# Side-Chain Swaps in a Nanobody Against an Archaeal MPN Domain Protein

The target was an MPN domain-containing protein from Archaea.

Target sequence: MSRRKVWGIEREVLEMINQASRRTHPLEFVAAMRAEEGVIYELVLLPGSISSEGSATFPSFNLPIDLSIVGSVHSHPGPSNEPSEADLHLFSSYGSTHIITCVPYDMSSWRCYDRQGRPVELQVV

Starting nanobody, numbered sequentially along the chain: QLQLVESGGGLVQAGGSMRLSCAASRNVGFLTVGWHRQAPGKQRELVAKIYLIEIDYADSVKGRFTISRDNTKNTVYLQMNSLKVEDTAVYYCAAQNEFSGKEYWGQGTQVTVSS

This is the structural model for those sequences.
Amino acid sequence: MSRRKVWGIEREVLEMINQASRRTHPLEFVAAMRAEEGVIYELVLLPGSISSEGSATFPSFNLPIDLSIVGSVHSHPGPSNEPSEADLHLFSSYGSTHIITCVPYDMSSWRCYDRQGRPVELQVV
Amino acid sequence: QLQLVESGGGLVQAGGSMRLSCAASRNVGFLTVGWHRQAPGKQRELVAKIYLIEIDYADSVKGRFTISRDNTKNTVYLQMNSLKVEDTAVYYCAAQNEFSGKEYWGQGTQVTVSS
Repeated sequence: MSRRKVWGIEREVLEMINQASRRTHPLEFVAAMRAEEGVIYELVLLPGSISSEGSATFPSFNLPIDLSIVGSVHSHPGPSNEPSEADLHLFSSYGSTHIITCVPYDMSSWRCYDRQGRPVELQVV
Repeated sequence: QLQLVESGGGLVQAGGSMRLSCAASRNVGFLTVGWHRQAPGKQRELVAKIYLIEIDYADSVKGRFTISRDNTKNTVYLQMNSLKVEDTAVYYCAAQNEFSGKEYWGQGTQVTVSS
């Protein structure tokens, strides 16, 4: 069933996103995010999560059947965390909460978006 | 709170094969997961590790051992082929958060290679 609206993200999750993004650069990486009580606390690495062409494929048909999965995170190989048209399609098709990070993949590089691609604020906890 | 449980060890003759499994209590796809081993009277040594798509092996096992994982089962495997008596050891699964340095260790599984 629907869970508490996502309002926060654990700092460790952001650090893991940053490290994975730096280690895979310039490839885009994509993962699913798990939340509990409105706080994103875990990343789920899926088959096909890293793309050599800068357009990572999100394999939605292989997602775990798990109501705690709230959305996606992916990296851009350039300096912009703004969603592309493909990103907006993904956001509208899957989950309520989406994060994009970008070069230089640090604690100021990420932005969160809702299903419609509108920026939303998350508290880092 | 992450728990790791190894299985698959036992007795095998030299030249044989064995697969170890490390079952994790939650997803470890973004941790460095590896296998270490400790023979009697020796220091524990890294055997193989995997982080995202990057894999590293100790020189002594390259070409004989293969680490892999199945993220849908939260399980990391070590396929050991062409086993030698020198591979006899307790094998431990370990996971590490590379940011914090926090380590999680399993209880170990005995592998005994007889001649």

All structures and binding outcomes described here were computed, not measured.

## 1. Mutant Y51R

The first swap replaced Tyr51, in the nanobody's CDR2 loop, with positively charged arginine. The tyrosine's contacts were unknown, since the starting design could not be placed reliably on the target. Versus that design, the mutant was predicted to be the weaker binder. It could not be placed either, and the starting design remained the current lead.

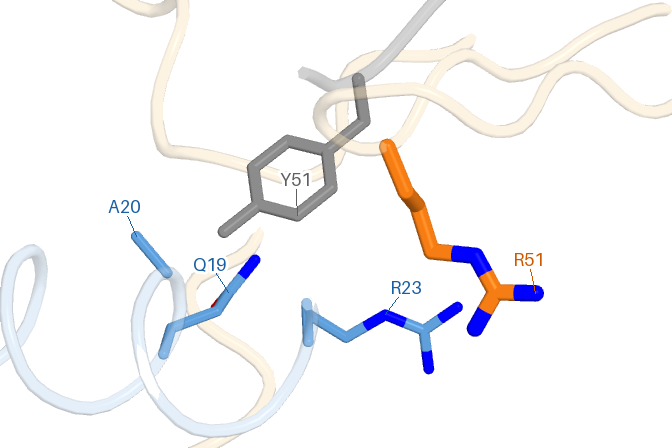
Y51R is shown with target Gln19, Ala20 and Arg23, with the old side chain gray, the new one orange and target residues blue. Throughout, dashed lines are the polar contacts of just the one model drawn; the text follows the consensus of the predictions, so the two can differ.

## 2. Mutant N27V/F99M

Asn27 in CDR1 became valine and Phe99 in CDR3 became methionine; neither original residue had established contacts. Relative to the current lead, predicted binding deteriorated. No dependable structure emerged to explain why.

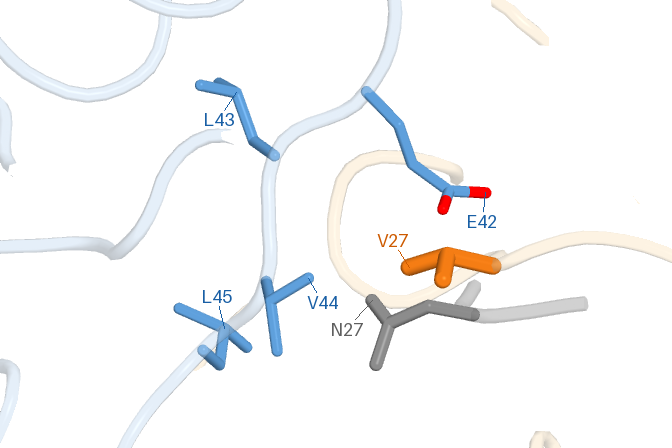
N27V is shown with target Glu42, Leu43, Val44 and Leu45.

## 3. Mutant F30L/Y51T

Two aromatic residues with unknown partners, Phe30 in CDR1 and Tyr51 in CDR2, became leucine and threonine. Modelled engagement of the target waned. The binding mode stayed uncertain, and the loss could not be assigned to either ring.

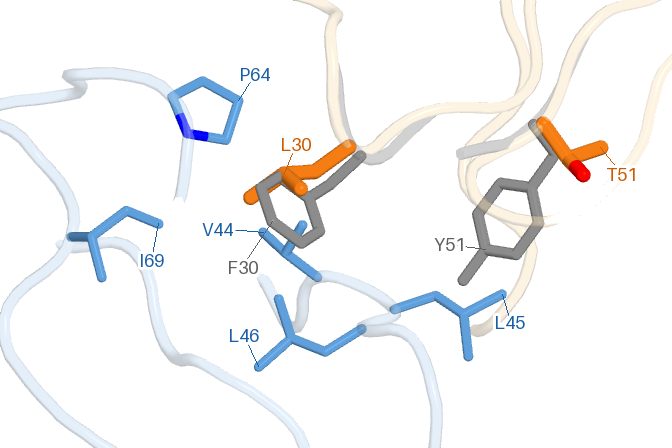
F30L and Y51T appear with target Val44, Leu45, Leu46, Pro64 and Ile69, the old binder overlaid on the new pose.

## 4. Mutant R26L

Leucine replaced Arg26, a CDR1 residue whose contacts were undetermined. Against the current lead, this mutant was expected to bind more weakly. The lost charge may have mattered, but there was no trustworthy pose to confirm it.

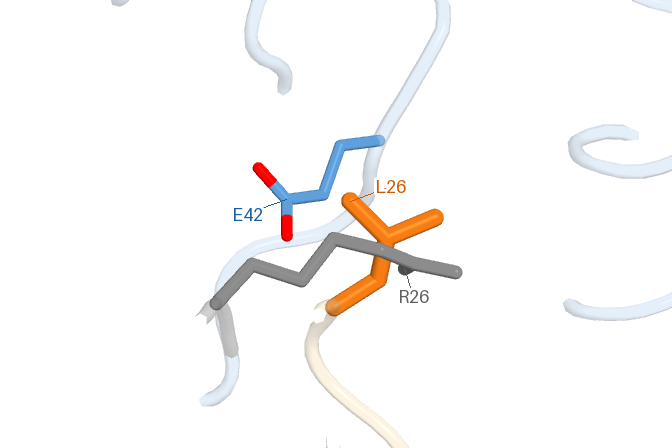
R26L is shown with target Glu42.

## 5. Mutant Y51R/E98S

Arginine again replaced CDR2 Tyr51, while CDR3 Glu98 became serine; neither position had known partners. Computed binding deteriorated relative to the current lead. The pair made the nanobody more positive, but its placement remained too uncertain to interpret.

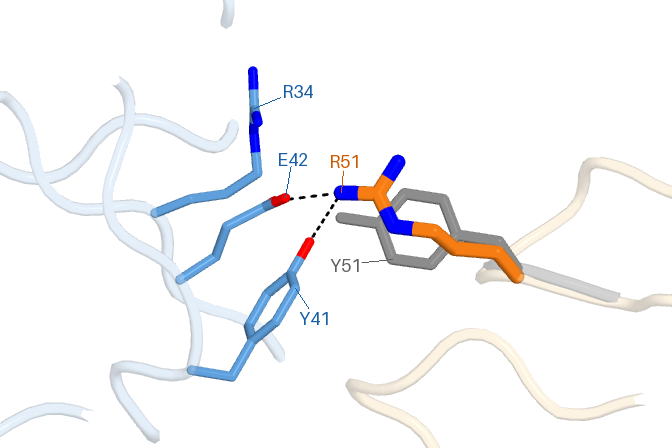
Y51R appears with target Arg34, Tyr41 and Glu42, the old binder overlaid on the new pose.

## 6. Mutant Y51F/L52F

The CDR2 neighbours Tyr51 and Leu52, both without defined contacts, became phenylalanines. Predicted engagement persisted essentially unchanged, and the current lead was kept.

A credible pose did emerge. Phe51 rested against target Gln19 and Arg23, and Phe52 against target Ala20, Thr24, Phe29, Leu45 and Ile50. That largely nonpolar patch seemed compatible with a ring, so the contacts did not explain the lack of gain.

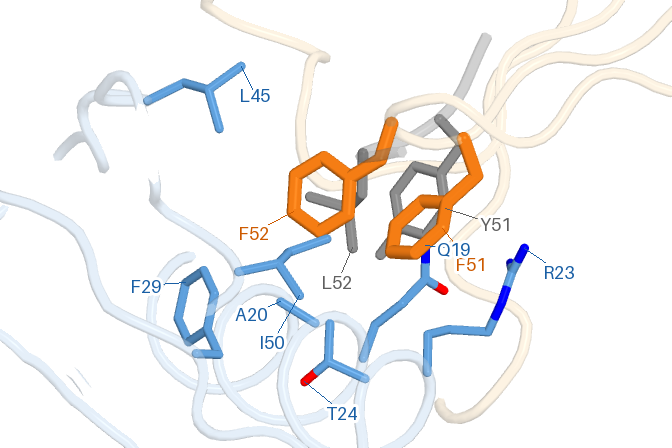
Y51F and L52F are shown with target Gln19, Ala20, Arg23, Thr24, Phe29, Leu45 and Ile50.

## 7. Mutant F30Y/Y51E

CDR1 Phe30 became tyrosine and CDR2 Tyr51 became glutamate, their original contacts still unknown. Versus the current lead, the mutant was predicted to be the weaker binder. Both sites became more polar, but no reliable complex showed whether that was the cause.

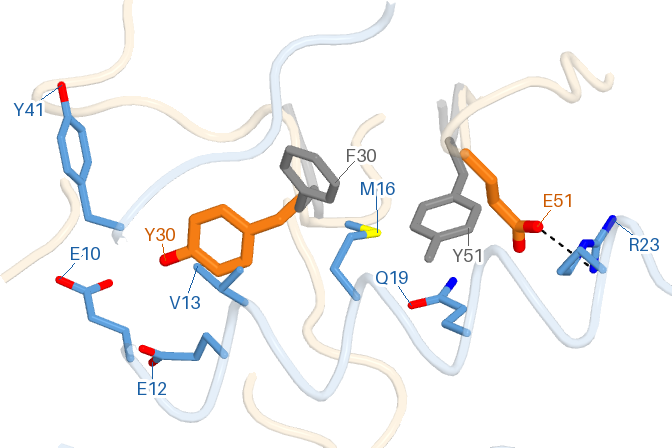
F30Y and Y51E appear with target Glu10, Glu12, Val13, Met16, Gln19, Arg23 and Tyr41, the old binder overlaid on the new pose.

## 8. Mutant E54Q

Glu54 in CDR2, which had no assigned partner, became glutamine. Relative to the current lead, modelled binding deteriorated. The pose was unresolved, although the similar size of the two side chains hinted that the negative charge was useful.

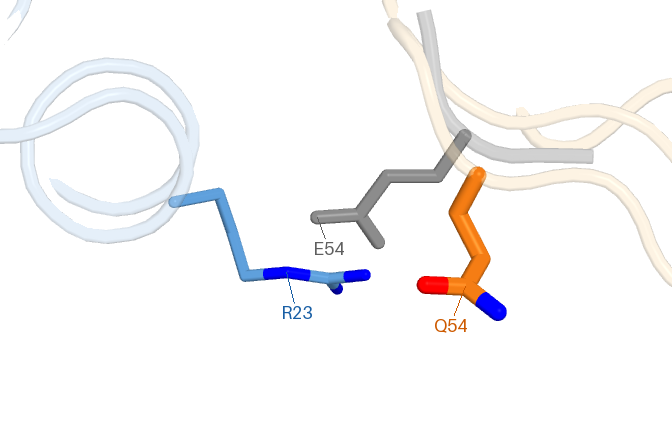
E54Q is shown with target Arg23.

## 9. Mutant Y51V

CDR2 Tyr51, its surroundings still undefined, was swapped for the small, branched valine. Predicted engagement waned. No convincing placement resulted, but valine may have offered too little surface to substitute for a ring.

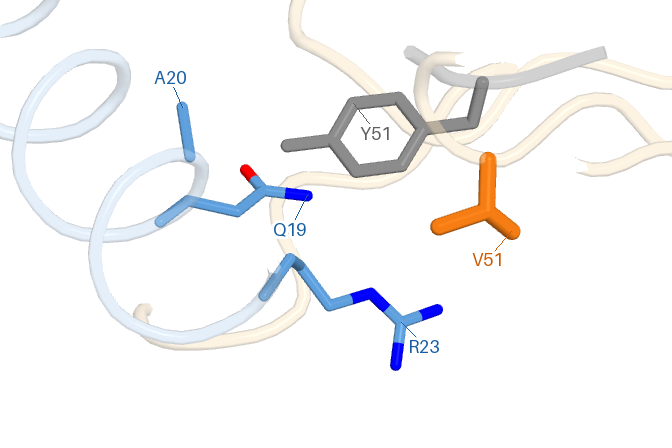
Y51V is shown with target Gln19, Ala20 and Arg23.

## 10. Mutant F30R

Arginine replaced CDR1 Phe30, whose partners remained unknown. Compared with the current lead, the mutant was expected to be the weaker binder. This suggested a preference for a nonpolar ring, though the geometry was again uncertain.

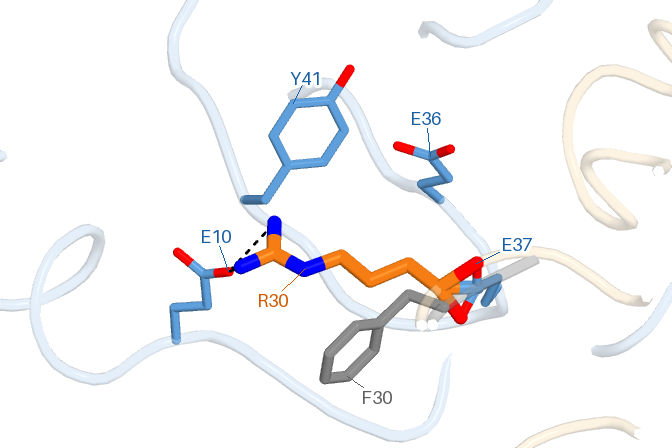
F30R appears with target Glu10, Glu36, Glu37 and Tyr41, the old binder overlaid on the new pose.

## 11. Mutant Y51F/Q96L

CDR2 Tyr51 became phenylalanine and CDR3 Gln96 became leucine; neither had defined contacts beforehand. Predicted binding improved greatly, and this mutant became the current lead.

The nanobody now adopted a well-defined pose, with Phe51 against target Gln19 and Arg23 and Leu96 only grazing that glutamine. Phe51 had made the same contacts in mutant 6 without a gain, so Leu96 may have helped, perhaps by shaping CDR3, or Phe52 may have cancelled a benefit there. Neither swap was tested alone.

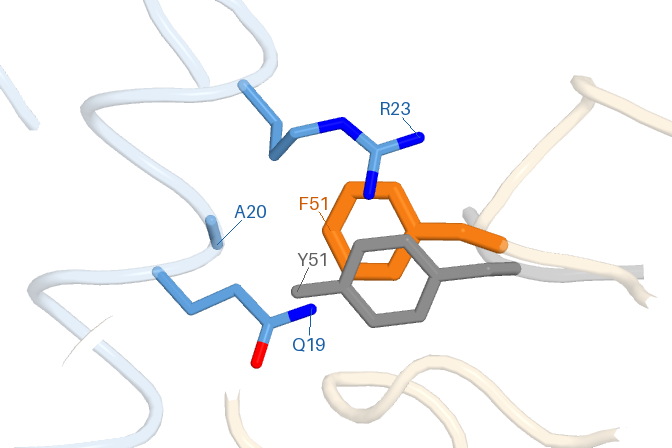
Y51F is shown with target Gln19, Ala20 and Arg23.

## 12. Mutant L31V/L52I

CDR1 Leu31, which lay against target Met16, became valine, and CDR2 Leu52, which touched target Ile50, became isoleucine. Modelled engagement waned, and the swaps were dropped.

Both new residues kept those partners. However, binder Arg26 lost its hydrogen bond to the backbone of target Tyr41, and binder Phe30 lost contact with target Ala20. Branching closer to the backbone may have shifted the loops.

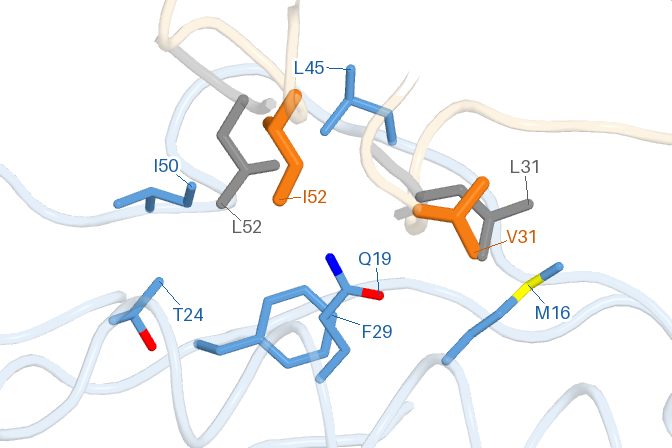
L31V and L52I are shown with target Met16, Gln19, Thr24, Phe29, Leu45 and Ile50.

## 13. Mutant F99Y

Tyrosine replaced CDR3 Phe99, which nestled among target Glu15, Asn18, Gln19, Arg22, Asp106 and Met107. Versus the current lead, the mutant was predicted to be a far stronger binder, and it took over as lead.

Tyr99 kept all those contacts and added a hydrogen bond to the backbone of target Met107. Its hydroxyl probably suited this polar site while the ring preserved the packing, apparently outweighing a lost contact between binder Phe30 and target Ala20.

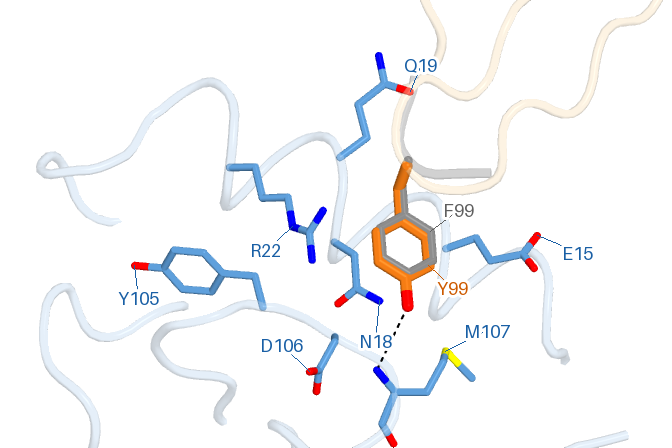
F99Y is shown with target Glu15, Asn18, Gln19, Arg22, Tyr105, Asp106 and Met107.

## 14. Mutant F51W/E98H

CDR2 Phe51 became tryptophan and CDR3 Glu98 became histidine. Both had touched target Gln19 and Arg23, and Phe51 also reached target Ala20. Glu98 had formed a salt bridge with the arginine and, through its backbone, a hydrogen bond with the glutamine. Computed binding deteriorated sharply, leaving the current lead in place.

The defined pose disappeared. Crowding by the larger ring, loss of the salt bridge, or both could have been responsible.

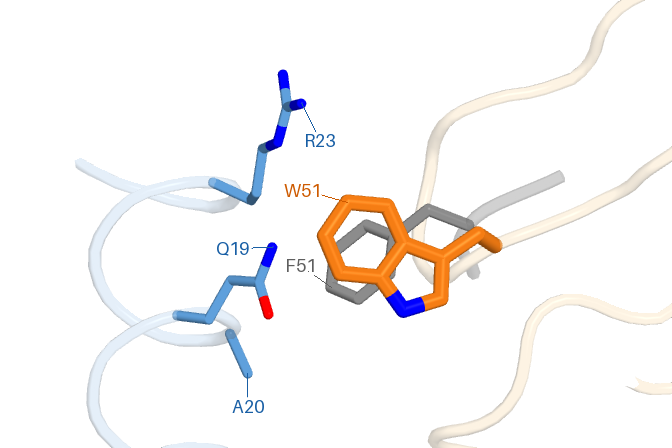
F51W is shown with target Gln19, Ala20 and Arg23.

## 15. Mutant G29A/F51Y

CDR1 Gly29, which made no consistent contact, became alanine. CDR2 Phe51, lying against target Gln19, Ala20 and Arg23, reverted to tyrosine. Predicted engagement intensified, and both swaps entered the current lead.

Ala29 just brushed target Leu45. Tyr51 still leaned on target Gln19 and Arg23 and now hydrogen-bonded to the backbone of target Ala20. The gain may have come from that bond, from alanine stiffening CDR1, or from both.

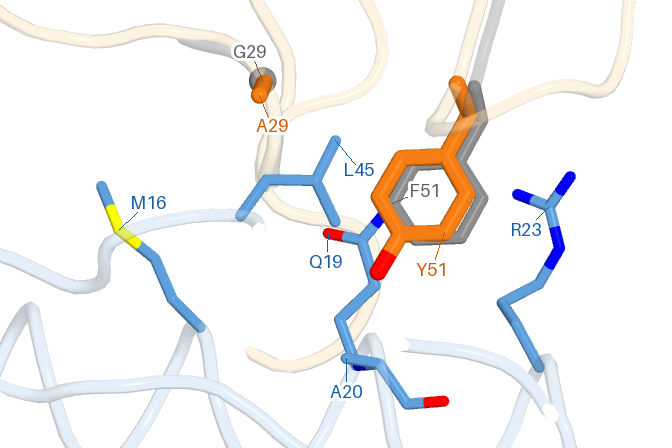
G29A and F51Y are shown with target Met16, Gln19, Ala20, Arg23 and Leu45.

## 16. Mutant Y51L/L96Q

CDR2 Tyr51, which touched target Gln19 and Arg23 and bonded to target Ala20, became leucine. CDR3 Leu96, in marginal contact with target Gln19, reverted to glutamine. Against the current lead, the mutant was expected to be the weaker binder, and it was not kept.

Leu51 retained the packing without the hydrogen bond, and Gln96 remained peripheral. Target Gln19 lost its bond to binder Thr32 and its packing with Glu98, while gaining a bond to the backbone of binder Phe30 and contact with Asn97. Binder Leu52 also reached target Ala20. The new interactions apparently did not compensate, though the two swaps' effects could not be separated.

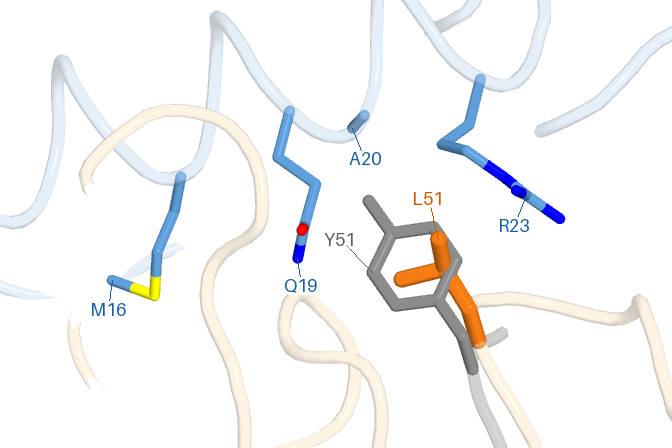
Y51L is shown with target Met16, Gln19, Ala20 and Arg23.

## 17. Mutant A29G/F30V

In CDR1, Ala29 reverted to glycine and Phe30 became valine. Ala29 had skimmed target Leu45, whereas Phe30 had sat among target Met16, Phe29, Ala31, Leu43, Val44 and Leu45. Modelled binding deteriorated severely, so the current lead stood.

The nanobody could no longer be placed with confidence. Valine was probably too small for this hydrophobic pocket, and glycine may also have loosened the loop.

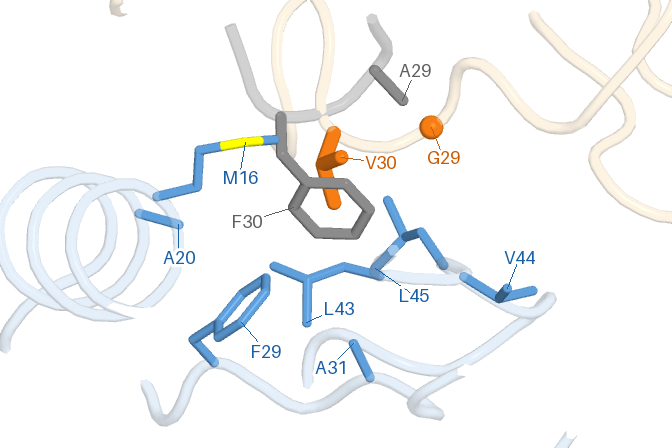
A29G and F30V are shown with target Met16, Ala20, Phe29, Ala31, Leu43, Val44 and Leu45.

## 18. Mutant T32W

Tryptophan replaced CDR1 Thr32, which had hydrogen-bonded to target Gln19. Predicted engagement waned dramatically, and the swap was discarded.

Trp32 lay against target Arg23 instead, and binder Tyr51 lost its bond to target Ala20. Binder Asn27 gained a backbone hydrogen bond to target Glu42, and binder Leu52 met target Leu45. The bulky ring probably displaced the loops, breaking more valuable interactions than it created.

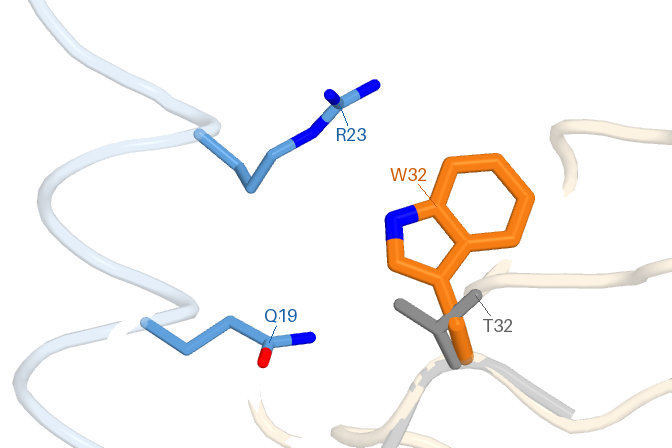
T32W is shown with target Gln19 and Arg23.

## The final design and the target's preferences

The best design was mutant 15, which differed from the start by G29A, Q96L and F99Y. It had a confidently modelled interface and was predicted to bind far better than the starting nanobody.

Final sequence: QLQLVESGGGLVQAGGSMRLSCAASRNVAFLTVGWHRQAPGKQRELVAKIYLIEIDYADSVKGRFTISRDNTKNTVYLQMNSLKVEDTAVYYCAALNEYSGKEYWGQGTQVTVSS

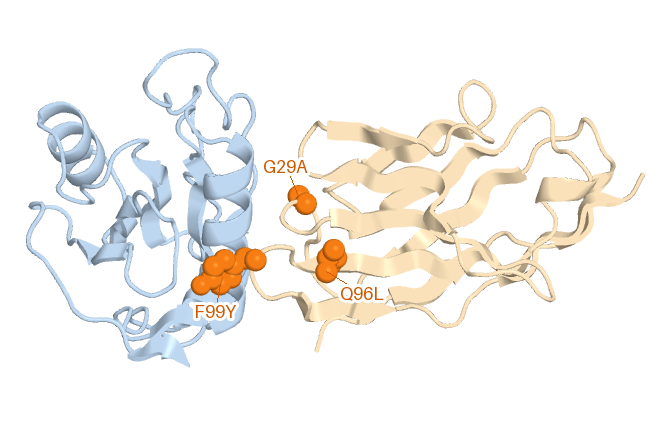
The final complex is shown with the target pale blue, the binder pale orange and side chains differing from the start as orange spheres.

The predictions favored an aromatic residue from each binder loop. Phe30 occupied the hydrophobic pocket around target Met16 and Leu43, while Tyr51 and Tyr99 combined ring packing with hydrogen bonds to the target backbone. Only F99Y was isolated as a gain. The small Ala29 and nonpolar Leu96 each arrived with another swap and made little direct contact.

Around the rings, the favored binder placed Leu31 and Leu52 against target Met16 and Ile50, and the compact, polar Thr32 against target Gln19. Its charges complemented the surface: Glu54 and Glu98 paired with target Arg23, Arg26 with target Glu10 and Glu12, and Lys102 with target Glu15.

The predictions argued against arginine at binder position 30, arginine or valine at 51, tryptophan at 32, and removing the charge of Arg26 or Glu54. With less certainty, because the swaps came in pairs, they also disfavored shrinking Phe30, replacing Glu98, and exchanging Leu31 and Leu52 for β-branched residues.